Researcher: The target is a DUF7662 domain-containing protein, or one domain of it: MTNYDALRDYLKAHKQAEFVLSFDQIEEIIDAALPRAAHRASWWETLRSPQEKMPQREACIEAGFIATRQPDGKSVKFKKAPRDRRRPRDDEDLEI

The starting nanobody, numbered sequentially along its chain, is: EVQLVESGGGLVQPGGSLRLSCAASGSTFGVLRQAWYRQAPGKGRELVAGIIVGAGELYADSVKGRFTISRDNAKNTLYLQMNSLRPEDTAVYYCAFRVRDDDTGERTLYWGQGTLVTVSS

In silico complex, binder last:
Amino acid sequence: MTNYDALRDYLKAHKQAEFVLSFDQIEEIIDAALPRAAHRASWWETLRSPQEKMPQREACIEAGFIATRQPDGKSVKFKKAPRDRRRPRDDEDLEI
Amino acid sequence: EVQLVESGGGLVQPGGSLRLSCAASGSTFGVLRQAWYRQAPGKGRELVAGIIVGAGELYADSVKGRFTISRDNAKNTLYLQMNSLRPEDTAVYYCAFRVRDDDTGERTLYWGQGTLVTVSS
């Protein structure tokens, strides 16, 4: 069982549409240490490499949240993805 | 150091309810997580429910809507209310606290002894 399933489940159950978790809190949710790569914003965000499968990205996507590493370098903001940006037919036209 | 003592396990019919208690003693400064785990015969130990300090509660999918974790800070006691119990909930249930040592920064996981829950007709 991957530890990031726990993050997915936590996010799915979370009632606030926007909130911040510290790395310590995330590590307690997944019951594992975050890798050094987690300190980089790109590790959390999909904008540069949206096709690359990463378990923490899959957890956020399945839960409907966008994750942004915060400038302090030790926390992540989670924001529920807006529903009104629904253009599912032409994903290739909106590749970003 | 933290000592954890579980109670409230027993035999119950399917559809029944039980409330588990975990009394904590010793120093609880630096607590990061307060959680219940369970281990069914022939299976590994799994997280059932937890309270993450500053981040709220989490639940395993198999128990959502049926189990509720809570705590009483005055009594330093963690609870697990288990409703609509099923035979697959049969397991030894363990209370566990993860605590960060202020001096070293190391995280220590303290376990209780476990309490058996049997759900059977």

What is the site like?

Modeller: It is mostly helical and acidic. The target's D24, E27, E28 and loop residue D31 face binder arginines, while its Y10, Q25 and I29 meet CDR2. All structures and outcomes here are predictions, with no measurements behind them. Each variant is compared with the reference, the best design so far.

Researcher: In the binder's CDR2, G54 makes a backbone hydrogen bond to Q25 and E57 grazes Y10. In CDR3, R100 forms a salt bridge with D24. How would G54T, E57Y and R100H change the interaction?

Modeller: They are predicted to weaken it greatly, leaving no reliable pose. Threonine may restrict the backbone and mostly neutral histidine may give up the salt bridge, but the effects can't be separated.

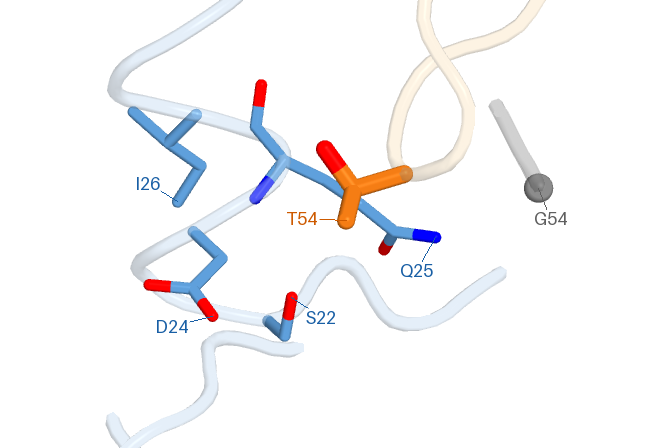
G54T laid onto the reference pose near Q25, with the old side chain gray, the new one orange and target residues blue. Only one of the repeated predictions is pictured each time, with dashes for its possible hydrogen bonds; the text follows the consensus of the predictions, so the two can differ.

Researcher: The binder's L32, in CDR1, rests on E28, its L58 rests on I29, and its R107 pairs with D24, E27 and E28. Can L32T, L58V and R107M be regarded as beneficial?

Modeller: No, they are modelled as highly detrimental, and the placement becomes uncertain. Smaller packing residues and a lost positive charge could each contribute.

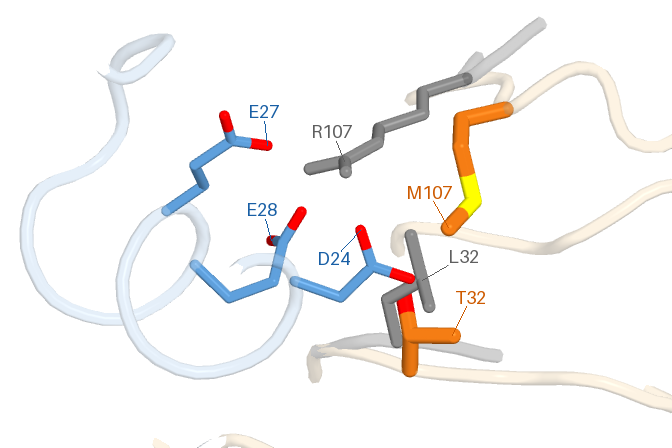
R107M and L32T laid onto the reference pose beside D24, E27 and E28.

Researcher: The binder's A55 lies against Q25, and its backbone hydrogen-bonds to Y10. How does binding shift, if at all, with A55V plus R107Y at those salt bridges?

Modeller: Predicted binding shifts downward, with no dependable pose. Branched valine may crowd Q25, and tyrosine can't offer the acids a countercharge.

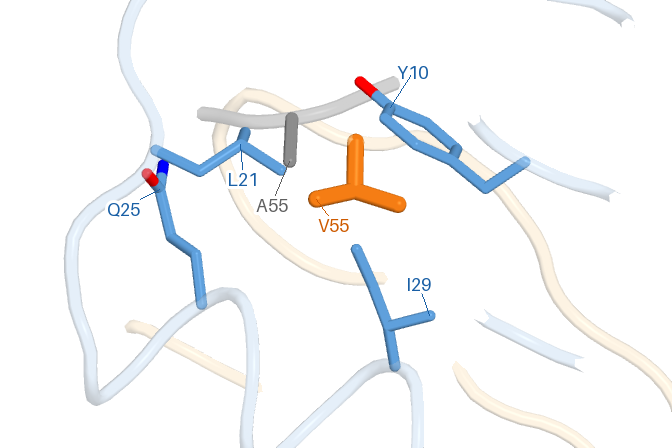
A55V among the target's Y10, L21, Q25 and I29.

Researcher: The binder's I52 sits against E28 and I29, and its R98 forms salt bridges with E28 and D31. What verdict would you give I52T and R98S, with A55L next to Q25?

Modeller: Unfavourable; computed binding goes down and the pose is unsettled. Position 52 becomes more polar, 55 bulkier and 98 short and neutral, so the blame is hard to place.

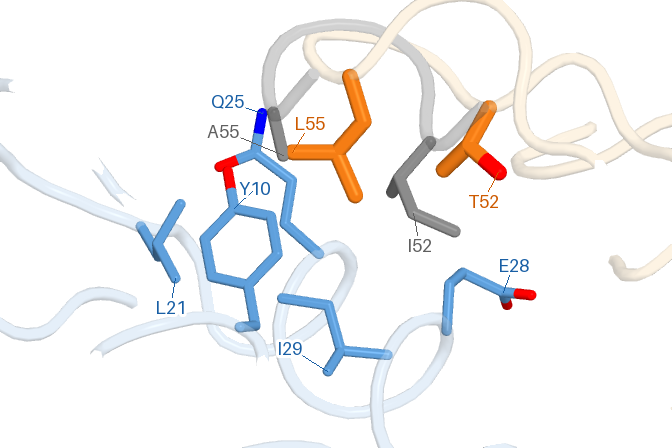
A55L and I52T near the target's Y10, Q25, E28 and I29.

Researcher: The binder's V53 hydrogen-bonds to Q25 through its backbone. If V53S were made with R107Y, facing D24, E27 and E28, would you expect a stronger or weaker binder?

Modeller: Weaker, in the prediction, and without a clear pose. Serine could keep a backbone bond, which casts suspicion on the lost charge at 107, though neither replacement is isolated.

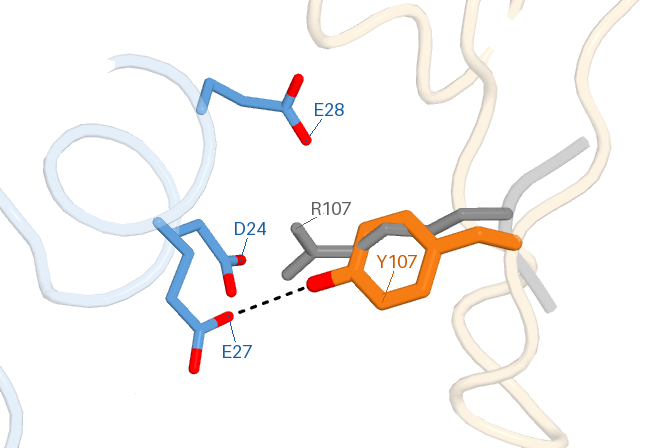
R107Y beside the target's D24, E27 and E28.

Researcher: How would L32Y alone, where leucine leans on E28, change the interaction?

Modeller: It is expected to weaken it. No convincing pose emerges, perhaps because the larger, rigid ring can't fit where leucine does.

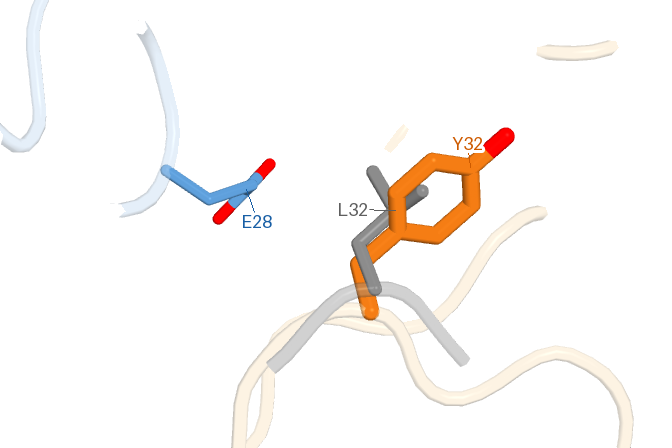
L32Y next to the target's E28.

Researcher: Can A55L by itself, where alanine meets Y10 and Q25, be regarded as beneficial?

Modeller: No, it is predicted to be detrimental, and the docking is doubtful. There is probably little room here, so extra bulk could pull the backbone away from Y10. That also fits the earlier variants with valine or leucine here.

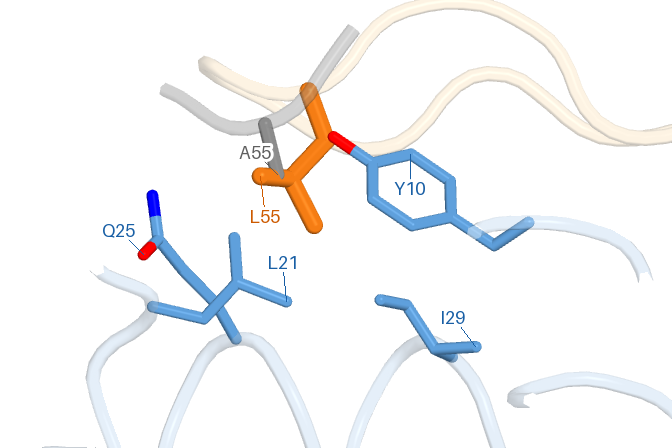
A55L among the target's Y10, L21, Q25 and I29.

Researcher: The binder's R33, in CDR1, both touches and forms salt bridges with E28 and D31. How does binding shift with R33N, together with I52L over E28 and I29, and R100F opposite D24?

Modeller: It shifts sharply downward in the model, with no trustworthy pose. Removing positive charges from an acidic site is a likely cause, though leucine's different branching may also matter.

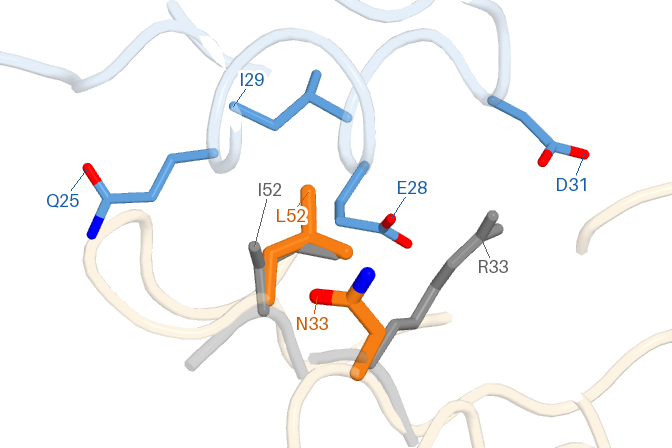
I52L and R33N laid onto the reference pose near Q25, E28, I29 and D31.

Researcher: What verdict would you give R98Y alone, where arginine pairs with E28 and D31?

Modeller: Very unfavourable; predicted binding drops steeply and the nanobody finds no definite position. Tyrosine removes the charge and adds a large ring, which may fit poorly against these acids.

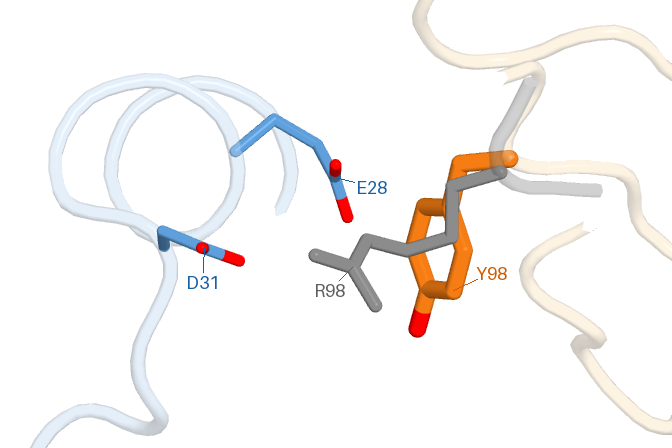
R98Y laid onto the reference pose beside E28 and D31.

Researcher: If I52R were made, where isoleucine covers E28 and I29, would the binder be stronger or weaker?

Modeller: Much weaker, as computed, with no credible pose. Even on an acidic target, this spot seems to need a compact, nonpolar partner for I29.

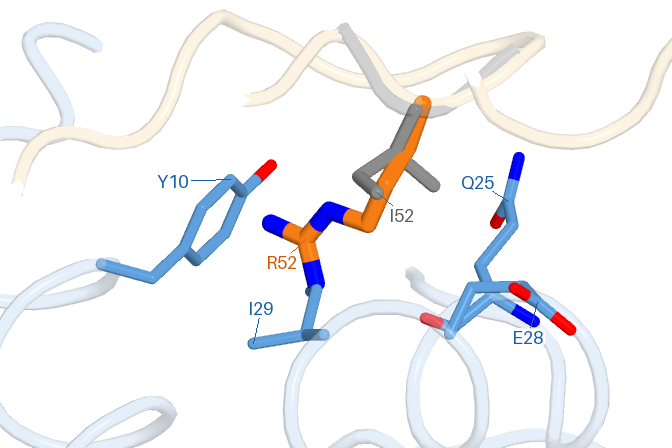
I52R laid onto the reference pose near Y10, Q25, E28 and I29.

Researcher: The binder's I52 and L58 both touch I29, and R107 faces the acidic helix. How would I52T, L58N and R107V change the interaction?

Modeller: They are predicted to weaken it severely, leaving the pose unresolved. Nonpolar packing and charge pairing are probably lost together.

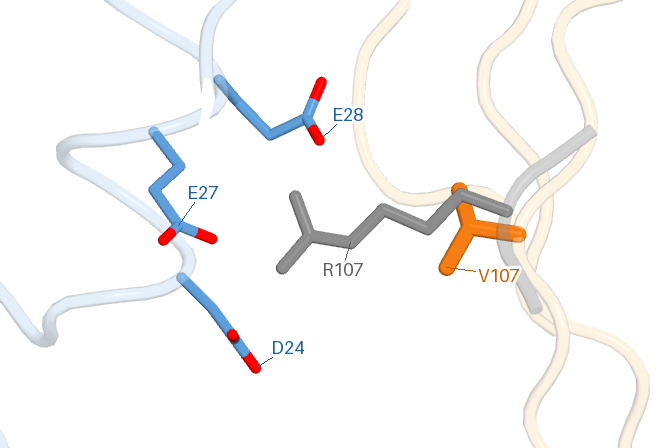
R107V laid onto the reference pose beside D24, E27 and E28.

Researcher: Can L58I, where leucine meets I29, be regarded as beneficial?

Modeller: Yes, it is predicted to be beneficial, and it becomes the reference. I58 settles against Y10 instead. Moving the branch keeps size and hydrophobicity and may suit that ring better.

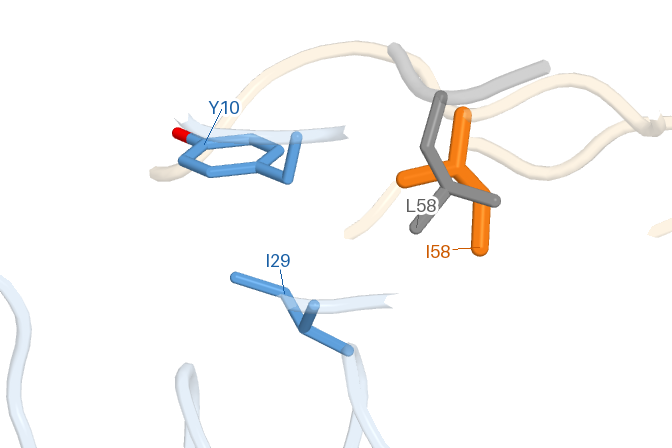
L58I near the target's Y10 and I29.

Researcher: R98 pairs with E28 and D31, while R107 pairs with D24, E27 and E28 and leans on E27. How does binding shift with R98H and R107K?

Modeller: Predicted binding shifts strongly upward, and both enter the reference. H98 lies against E28 and hydrogen-bonds to it, K107 keeps salt bridges to E27 and E28, and the binder's framework Y37 gains a hydrogen bond to D31. Shorter side chains may let the nanobody seat better, but neither replacement can take sole credit.

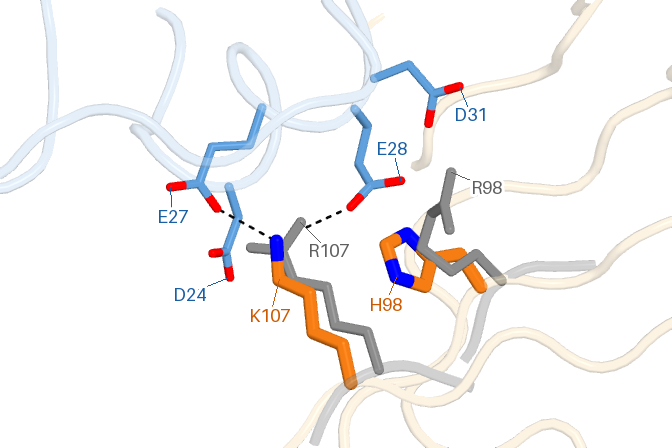
R107K and R98H facing the target's D24, E27, E28 and D31.

Researcher: R33 now rests on E28, hydrogen-bonds to its backbone and pairs with E28 and D31. H98 bonds to E28, and the binder's D102 has no lasting contact. What verdict would you give R33K, H98R and D102S?

Modeller: Favourable; modelled binding goes up, and all three are carried forward. K33 keeps arginine's contacts, R98 restores salt bridges to E28 and D31, and S102 stays clear of the target. A more positive net charge may help, though the individual contributions are unknown.

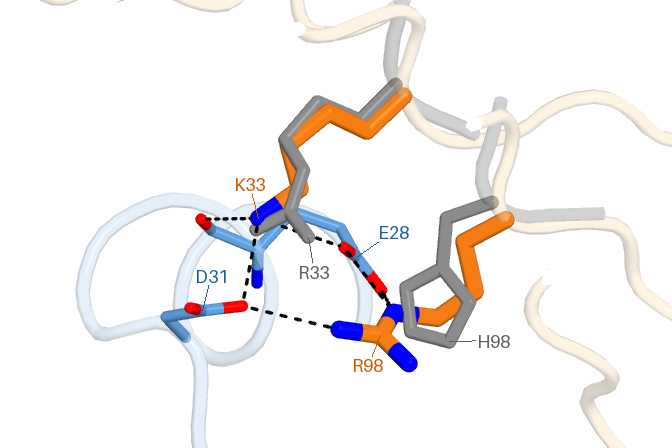
R33K and H98R beside the target's E28 and D31.

Researcher: The binder's D103, in CDR3, has no stable contact either. Would D103E make a stronger or weaker binder?

Modeller: Neither; predicted binding is comparable, so the reference stays. Glutamate keeps the charge and likewise doesn't engage the target.

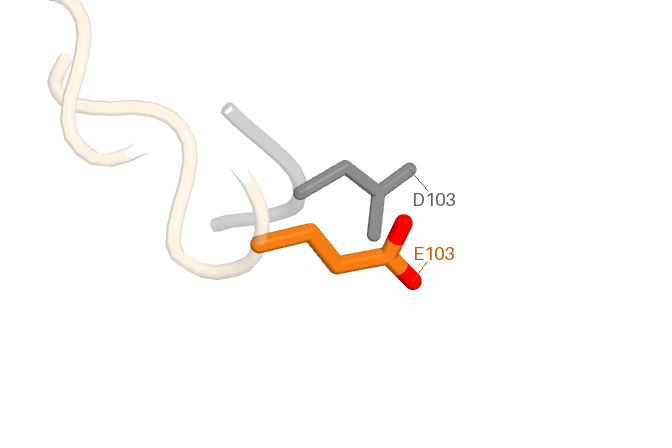
D103E, with no target residue close enough to be drawn.

Researcher: The binder's V31 and D103 make no consistent contact, while R98 touches E28 and pairs with it and D31. How would V31L, R98H and D103E change the interaction?

Modeller: They likely wouldn't change predicted binding, and none is kept. L31 and E103 stay off the target, and H98 again touches and hydrogen-bonds to E28. That bond may make up for the salt bridges, so a full charge at 98 seems optional.

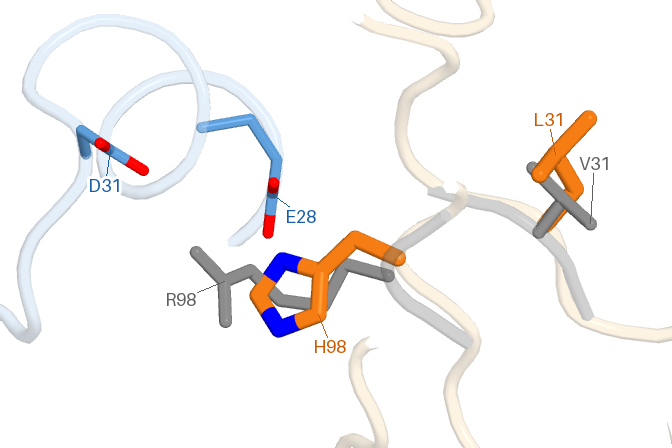
R98H and V31L, shown with the target's E28 and D31.

Researcher: I58 now only brushes Y10, E28 and I29. R98 pairs with E28 and D31, and K107 with D24, E27 and E28. Can I58N, R98Y and K107N be regarded as beneficial?

Modeller: No, they are computed to be highly detrimental, with no reliable placement. R98Y was already damaging alone, and the asparagines may add to that by removing a charge and a nonpolar surface.

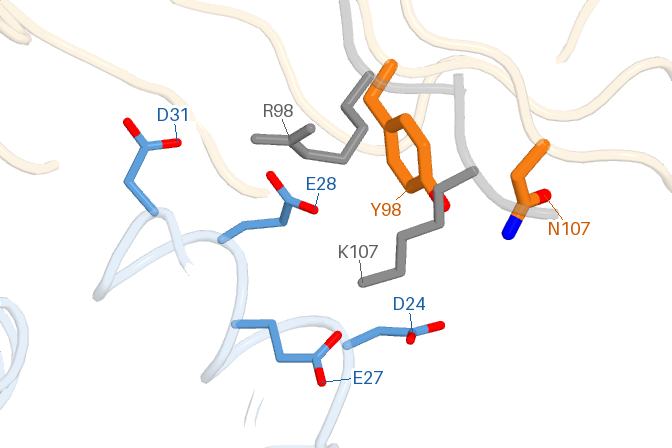
R98Y and K107N laid onto the reference pose near D24, E27, E28 and D31.

Researcher: Which design is best overall?

Modeller: The one carrying R33K, L58I, D102S and R107K, with arginine back at 98. It is predicted to bind far better than the start, with moderate confidence in the interface. Its sequence is: EVQLVESGGGLVQPGGSLRLSCAASGSTFGVLKQAWYRQAPGKGRELVAGIIVGAGEIYADSVKGRFTISRDNAKNTLYLQMNSLRPEDTAVYYCAFRVRDSDTGEKTLYWGQGTLVTVSS

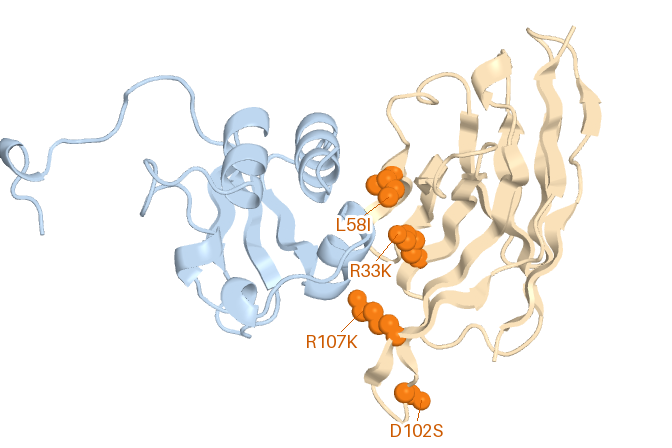
The final complex, with the target pale blue, the binder pale orange and side chains that differ from the start as orange spheres.

Researcher: What does this target want from a binder?

Modeller: The predictions favor positive side chains at binder positions 33, 100 and 107, facing the target's D24, E27, E28 and D31. Lysine serves well at 33 and 107. Position 98 takes arginine or histidine against E28, and Y37 offers D31 a hydrogen bond.

They also favor aliphatic packing, with leucine at 32 on D24 and E28, isoleucine at 52 on Q25, E28 and I29, and isoleucine at 58 near Y10. Positions 53 to 55 supply backbone hydrogen bonds to Q25 and Y10, with small alanine preferred at 55.

The replacements to avoid are tyrosine at 32 or 98, arginine at 52 and leucine at 55, each predicted to weaken binding by itself. Removing the charge at 33, 100 or 107 also looks costly, though that evidence comes only from combined replacements.